The target is the DNA-binding response OmpR family regulator from Alphaproteobacteria, possibly a single domain of it.

Target sequence: MTALPPSESVPPAHPRDRPLSGRRILVVEDEYLIAIEIERWLQEAGAEVAGPVPDAERALALIETEALDAAVLDVHLNGEPAYVIADRLTACGVPYLFATGEVRLAEGSDYRAHAVLGKPLLDDELLRAVSRLIAH

Starting binder sequence: NLLLRILIELMKIAAEEGDVRLMKSTAYKAFGEIMEYFAGNDEMLRETQRKGPEVLRTKDPNEFYERFREYVEKFLRLQ

Predicted structure:
């Protein structure tokens, strides 16, 4: 018999304490602390995180090289819209959501019906939204 | 730094009201400003990158405020 796990955990009342296990999620966010908080929340839910990356160039490179299940996109990266990233994700069949400080900022474009969350994000809010994207 | 002093006062109000969203947004703004200031100083940048998450993970609003204020005031004294 191999050694027991190094840490003890209380079994959850629900079988879905890691609802994103086996999933790979792209995170595009240029603010450091926001990016690492999102990364931690996704990892705690069982996901692998691609990135976080702070700009479109690095995000597009990951989209070309990684098998992604979903993406979390800040709407504005360094003040520029993230729509080029969204278009590439759509072309690759990868569902995504926008995180934005103001929902009205996205209304002036041919914005597809995707999930939009208001910043600052909360972990349960993000995890439910990402799970919904993937379940489709 | 006038912005950071305003953010300390805003955090006090947010914590007293239990406004988690305002607490988080205030913390992100303040630590973001501090990290931008330290962009050329790896030691202080890494310290801020470690401290910010510690504050953000604090459950109790009063403790959140106390940890936030302590670090931001420490930064202000270094200027």

The structures here are computed, and every effect on binding is best read as a model's reasonable guess, not a laboratory measurement.

Problem: The starting design is the first incumbent, meaning the best design so far. Take two neighbors on its helix 2 and swap both: K24L and S25A. Which direction does the predicted affinity for the target move?

Solution: Downward, and by a lot, according to the model. In the incumbent, K24 forms a salt bridge with target E37 and rests on L122, while S25 sits against P120. With both swaps in place, the model can't settle on how the binder docks. Leucine has no charge to offer E37, which may contribute, but the pair doesn't say which swap matters. The incumbent stays.

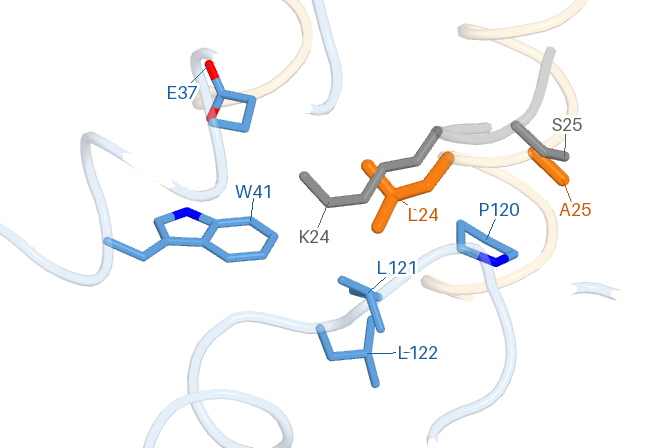
K24L and S25A on the binder, with target residues E37, W41, P120, L121 and L122; the old side chains are gray, the new ones orange and the target's residues blue. These views use one predicted model apiece and draw its polar contacts as dashes; the description keeps to bonds found in a majority of the models.

Problem: Move one turn along helix 2 and swap a single residue, Y28L. Can you tell whether this variant is predicted to be better, worse, or the same as the incumbent for binding the target?

Solution: Worse, by a wide predicted margin. Y28 touches four target residues: L33, I34, E37 and P120. The leucine variant has no trustworthy docked arrangement. Leucine is greasy, but it is smaller than tyrosine and lacks the aromatic ring, so it probably covers less of that patch. The incumbent stays.

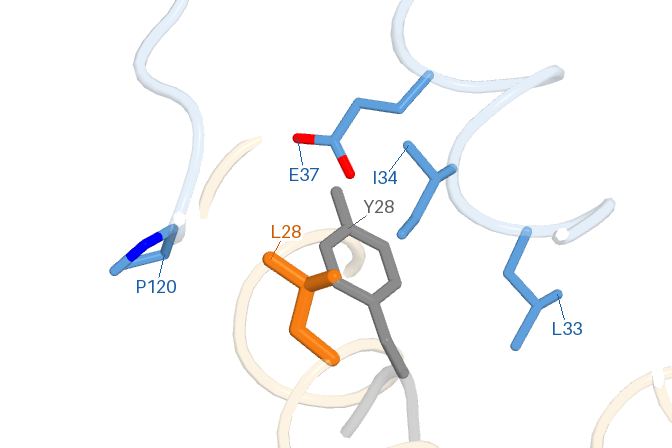
Y28L on the binder, with target residues L33, I34, E37 and P120.

Problem: Keep the same position but try a charged side chain, Y28K. Would it tighten or loosen the predicted grip on the target?

Solution: Loosen it, and severely, the model expects. The tyrosine's contacts with L33, I34, E37 and P120 are again at stake, and again the prediction loses its confident docking. E37 might welcome a positive charge, but L33, I34 and P120 are nonpolar, and a lysine is likely a poor partner for them. The starting design remains the incumbent.

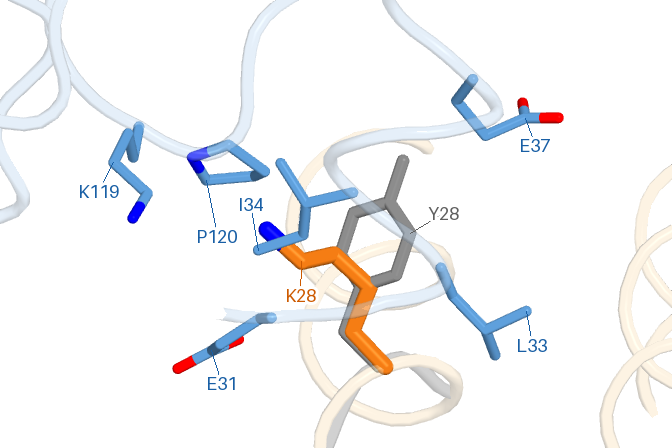
Y28K laid onto the earlier design's pose, with target residues E31, L33, I34, E37, K119 and P120.

Problem: Now cross to helix 3 of the binder, where the swap is Q49Y. Give me a call: keep, cut, or indifferent?

Solution: Cut; predicted binding worsens greatly. Q49 rests against the target's Y32. Two tyrosines facing each other might sound appealing, yet the model finds no reliable placement for the variant. Tyrosine is much bulkier than glutamine, so crowding is a possible reason, though the contacts can't confirm it. The incumbent is unchanged.

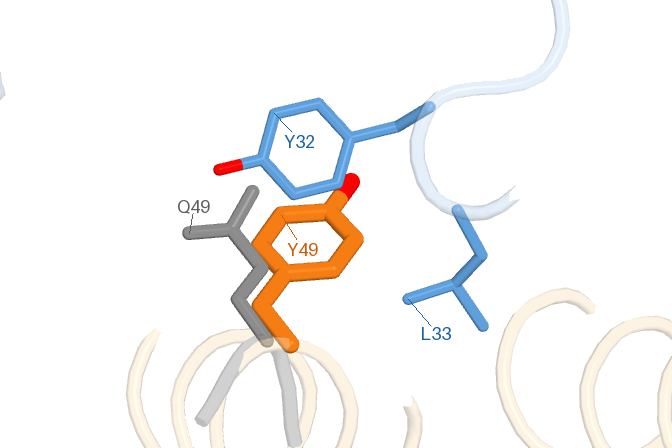
Q49Y on the binder, with target residues Y32 and L33.

Problem: This step pairs Y28I on helix 2 with R57K on helix 3. Does the combination strengthen or weaken the predicted complex with the target?

Solution: It weakens it, with a large predicted loss. Before the swaps, Y28 covers L33, I34, E37 and P120, while R57 lies against R40, a target residue of like charge. Afterward the docking is uncertain. Isoleucine gives up the aromatic ring, whereas lysine keeps the positive charge, so the change at 28 looks the more drastic. Still, the pair alone can't assign blame. Neither swap is carried forward.

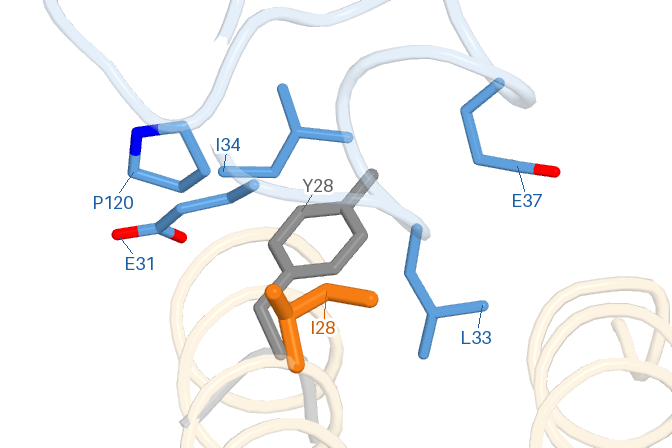
Y28I from the Y28I and R57K pair, laid onto the earlier design's pose, with target residues E31, L33, I34, E37 and P120.

Problem: Two positively charged residues on helix 2 become nonpolar: R21M and K24V. Is this variant a predicted improvement over the incumbent for binding the target?

Solution: No, it's a long step backward by prediction. R21 uses its side chain to hydrogen-bond the backbone of P120, forms a salt bridge with E125 and touches L122. K24 pairs with E37 and also touches L122. Methionine and valine can't supply those charges, a likely reason the model no longer docks the binder confidently. How the loss divides between them is unknown. The incumbent stays.

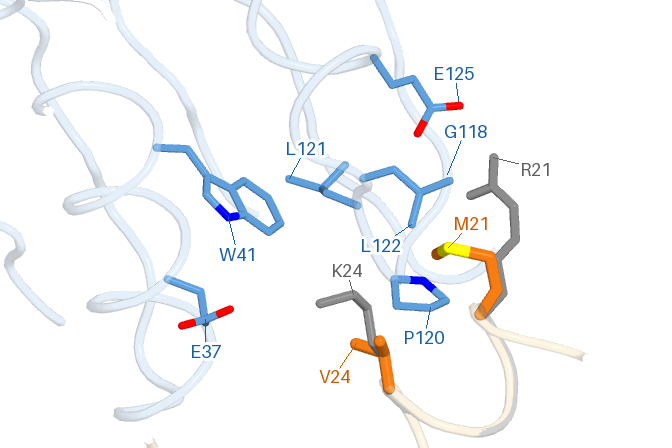
R21M and K24V laid onto the earlier design's pose, with target residues E37, W41, G118, P120, L121, L122 and E125.

Problem: Y28L returns, now joined by G52Q on helix 3. Which direction does the predicted affinity for the target move?

Solution: Downward, and far. Y28 holds its four-residue patch in the incumbent, while G52 only grazes L33. The double variant has no dependable pose. Y28L already had a large predicted cost by itself, so this result fits that one, and it leaves the effect of G52Q unknown. Nothing is carried forward.

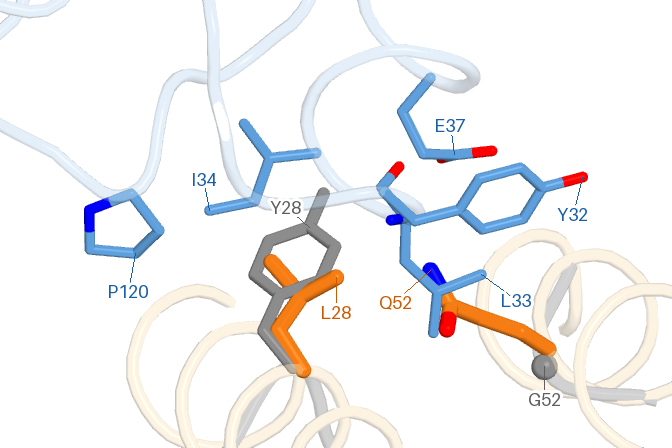
Y28L and G52Q laid onto the earlier design's pose, with target residues Y32, L33, I34, E37 and P120.

Problem: Staying on helix 3, swap Q49K and V55T together. Is the variant predicted to be better, worse, or the same as the incumbent for binding the target?

Solution: Worse, and heavily so in the model's view. Q49 sits on Y32, while V55 has no lasting contact with the target. The docked arrangement becomes unreliable. Lysine brings a charge to a spot where glutamine was neutral, which may not suit it, but V55T could also matter through the binder's own fold. The incumbent stays.

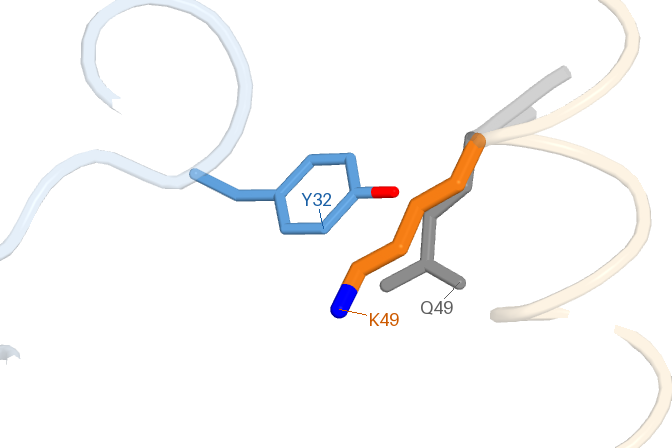
Q49K from the Q49K and V55T pair, laid onto the earlier design's pose, with target residue Y32.

Problem: K24L comes back with a different partner, I6E on helix 1. Would the two swaps tighten or loosen the predicted grip on the target?

Solution: Tighten it, the model predicts. L24 gives up the salt bridge with E37 and the contact with L122, and now rests on P120. Meanwhile R57 reaches E37, as Y28 and L56 let go of it. Position 6 has no steady target contact before or after. A nonpolar leucine against a proline is a sensible match, but credit can't be split between the swaps. Both I6E and K24L are carried forward in a new incumbent.

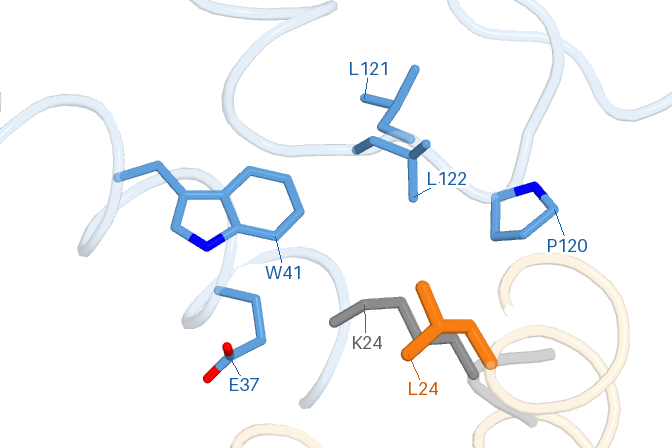
K24L from the I6E and K24L pair, with target residues E37, W41, P120, L121 and L122.

Problem: On this new incumbent, trim a helix 3 side chain with L56A. Keep, cut, or indifferent?

Solution: Cut; predicted binding worsens sharply. L56 lies against L33 on the target, and the alanine variant has no pose the model trusts. Alanine is also nonpolar but much smaller, so it probably leaves part of that greasy contact unfilled. The incumbent, with I6E and K24L, stands.

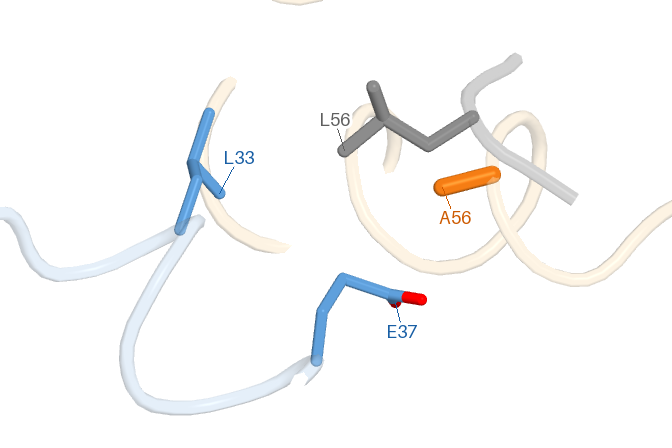
L56A on the binder, with target residues L33 and E37.

Problem: Two helix 3 positions change at once: Q49N and P53T. Does this strengthen or weaken the predicted complex with the target?

Solution: It weakens it, again by a large predicted amount. Q49 touches Y32 and P53 touches L33, and the model can't place the double variant with confidence. Asparagine is shorter than glutamine, and threonine is more polar than proline. Either change could hurt, and the pair doesn't separate them. The incumbent stays.

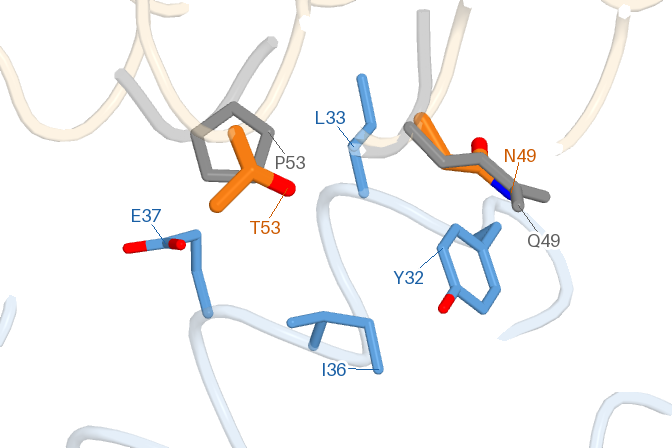
Q49N and P53T on the binder, with target residues Y32, L33, I36 and E37.

Problem: Next come M35L on helix 2 and R57M on helix 3. Is the variant a predicted improvement over the incumbent for binding the target?

Solution: No, it's a major step backward in the prediction. M35 rests on L33. R57 forms a salt bridge with E37 and also lies against R40, despite their like charges. Once both residues change, no confident docking remains. M35L trades one nonpolar side chain for another, while R57M removes a charge, so the lost salt bridge is a plausible factor but not a proven one. The incumbent is unchanged.

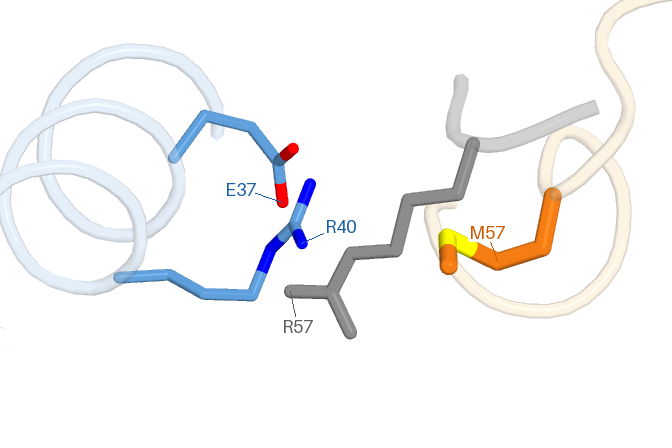
R57M from the M35L and R57M pair, laid onto the earlier design's pose, with target residues E37 and R40.

Problem: Swap the incumbent's new leucine with L24P, and add Y28F. Which way does the predicted affinity for the target go?

Solution: Downward, a long way. L24 touches P120, and Y28 now covers L33, I34 and P120. The variant's pose isn't reliable. Proline tends to disrupt a helix, and position 24 lies within one, so L24P is a reasonable suspect. Y28F keeps the ring and loses only the hydroxyl, but its own effect stays hidden. Neither swap is kept.

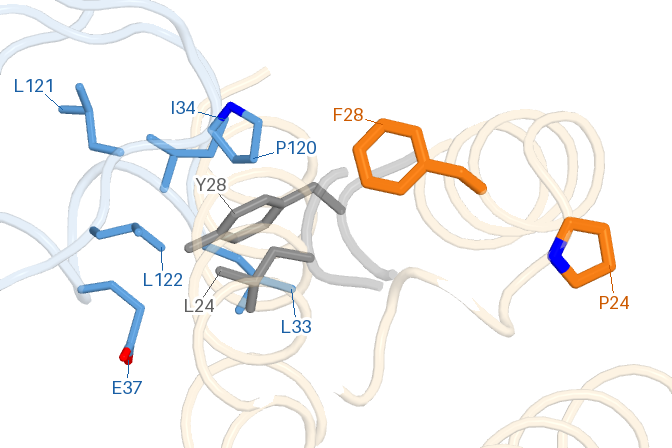
L24P and Y28F laid onto the earlier design's pose, with target residues L33, I34, E37, P120, L121 and L122.

Problem: Return to position 53 on helix 3, this time alone, with P53V. Better, worse, or the same as the incumbent for predicted binding to the target?

Solution: Better, says the model. P53 rested on L33; V53 instead rests on I36, another nonpolar residue on the same target helix. R57 no longer packs against E37, though their salt bridge remains. A greasy valine beside isoleucine is a good chemical match, which may help. P53V joins I6E and K24L in the new incumbent.

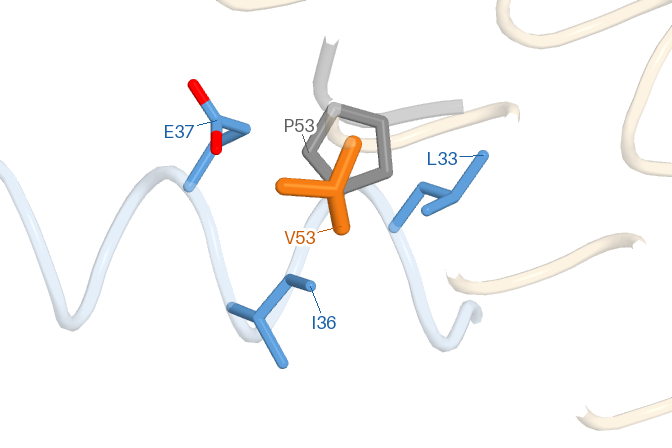
P53V on the binder, with target residues L33, I36 and E37.

Problem: The background has changed, so ask about Y28L once more. Would it tighten or loosen the predicted grip on the target?

Solution: Loosen it, and greatly, by the model's estimate. Y28 contacts L33, I34 and P120 in this incumbent, and the leucine variant again lacks a believable pose. The earlier inference still fits: leucine is smaller and has no ring. The incumbent stays.

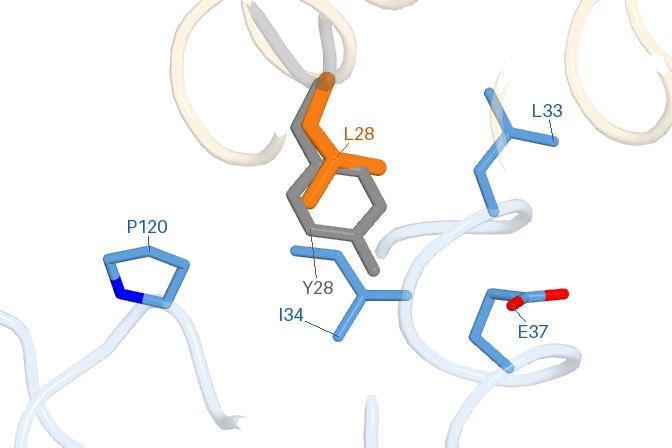
Y28L laid onto the earlier design's pose, with target residues L33, I34, E37 and P120.

Problem: Now test position 21 on helix 2 without a partner: R21L. Keep, cut, or indifferent?

Solution: Cut; predicted binding falls steeply. R21 makes a side-chain hydrogen bond to the backbone of P120, a salt bridge with E125 and a contact with L122. Leucine could still meet L122, but it can offer neither the charge nor the hydrogen bond, and the docking turns uncertain. The incumbent keeps R21.

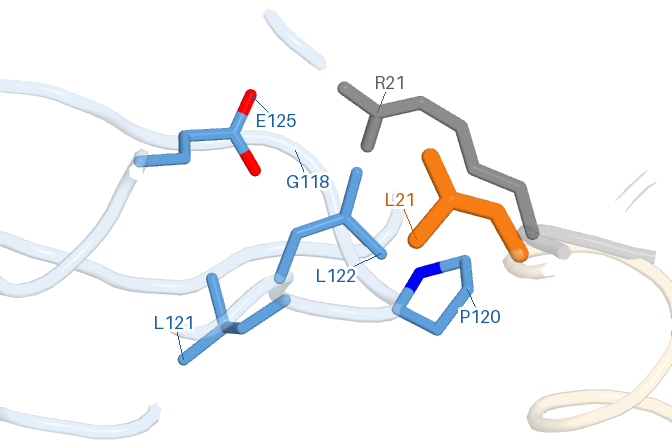
R21L laid onto the earlier design's pose, with target residues G118, P120, L121, L122 and E125.

Problem: Try a larger aromatic on helix 2 and a greasy side chain on helix 3: Y28W and Q49L. Does the pair strengthen or weaken the predicted complex with the target?

Solution: It weakens it, with another large predicted drop. Y28 covers L33, I34 and P120, Q49 sits on Y32, and the double variant has no secure pose. Tryptophan keeps an aromatic character but adds bulk; leucine loses glutamine's polar group. Which one does the damage can't be told. The incumbent stays.

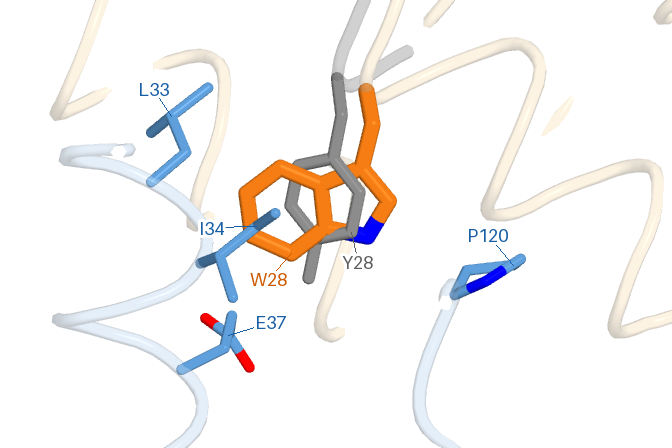
Y28W from the Y28W and Q49L pair, with target residues L33, I34, E37 and P120.

Problem: R57K appeared earlier beside Y28I. Here it stands alone on the current incumbent. Is it a predicted improvement for binding the target?

Solution: No, it's on par, as far as the model can tell. K57 loses the salt bridge with E37 but still lies against R40, and Y28 gains a contact with E37. That gain may offset the loss. Lysine also preserves the positive charge, so this is a gentle swap. With no clear gain, the incumbent keeps R57.

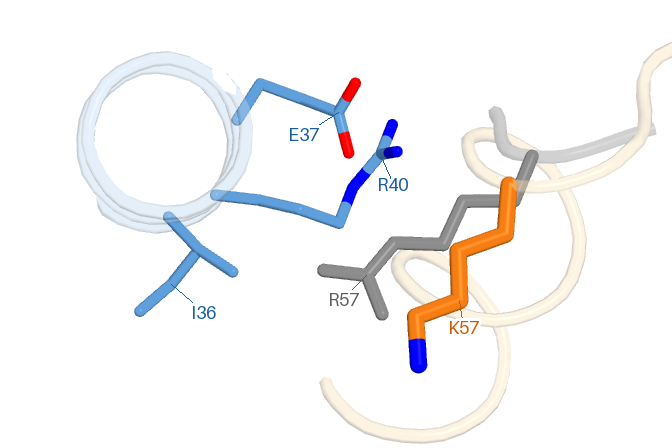
R57K on the binder, with target residues I36, E37 and R40.

Problem: Two small residues become large ones: S25I on helix 2 and G52W on helix 3. Which direction does the predicted affinity for the target move?

Solution: Downward, and by a wide margin. S25 rests on P120, and G52 barely meets L33. With both enlarged, the model loses a confident docking. Added bulk may crowd the interface at either place, but the pair can't show where. The incumbent stays.

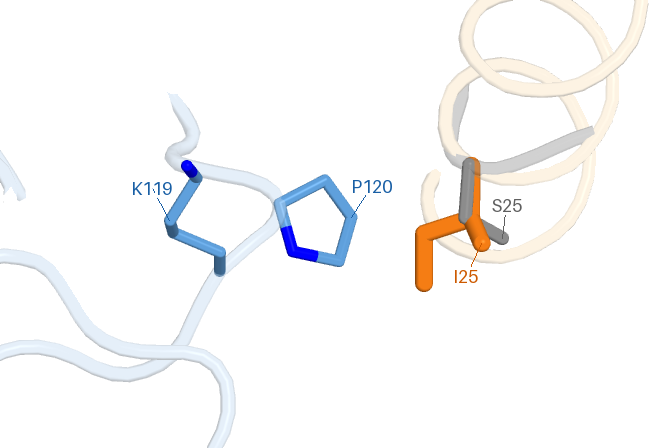
S25I from the S25I and G52W pair, laid onto the earlier design's pose, with target residues K119 and P120.

The overall best is therefore the incumbent carrying I6E, K24L and P53V, predicted to bind far better than the starting design, with a confidently modelled interface.

Final binder sequence: NLLLRELIELMKIAAEEGDVRLMLSTAYKAFGEIMEYFAGNDEMLRETQRKGVEVLRTKDPNEFYERFREYVEKFLRLQ

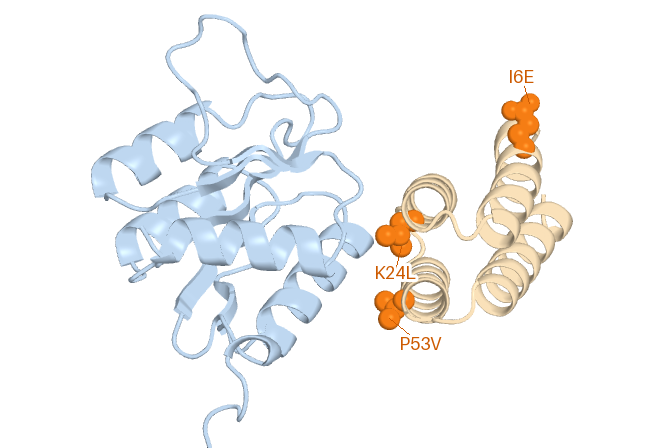
The whole final complex, with the target in pale blue, the binder in pale orange, and the side chains that differ from the start as orange spheres.

So what does this target want from a binder? The predictions favor two helices laid over a nonpolar strip, L33, I34, I36 and P120, with charged partners at its edges. On helix 2, keep tyrosine at 28: leucine and lysine each fail there alone, while isoleucine, phenylalanine and tryptophan were tried only with partners. Keep arginine at 21, where its charge meets E125 and its side chain reaches the backbone of P120. Leucine at 24 is favored alongside I6E, although it fared badly beside S25A, so its own worth is unsettled. S25, F31 and M35 also line the contact; small serine is the safe choice at 25, F31 was never varied, and M35 changed only with a partner.

On helix 3, the predictions favor a full-sized nonpolar side chain at 56, valine at 53 to meet I36, and glutamine at 49 beside Y32, where tyrosine alone fails. Position 57 tolerates arginine or lysine; losing the positive charge there is a risk, though that was tested only in a pair. Avoid shrinking L56, stripping the charge from R21 or replacing Y28, and be wary of proline at 24 or extra bulk at 25 and 52, where the evidence comes only from combined swaps.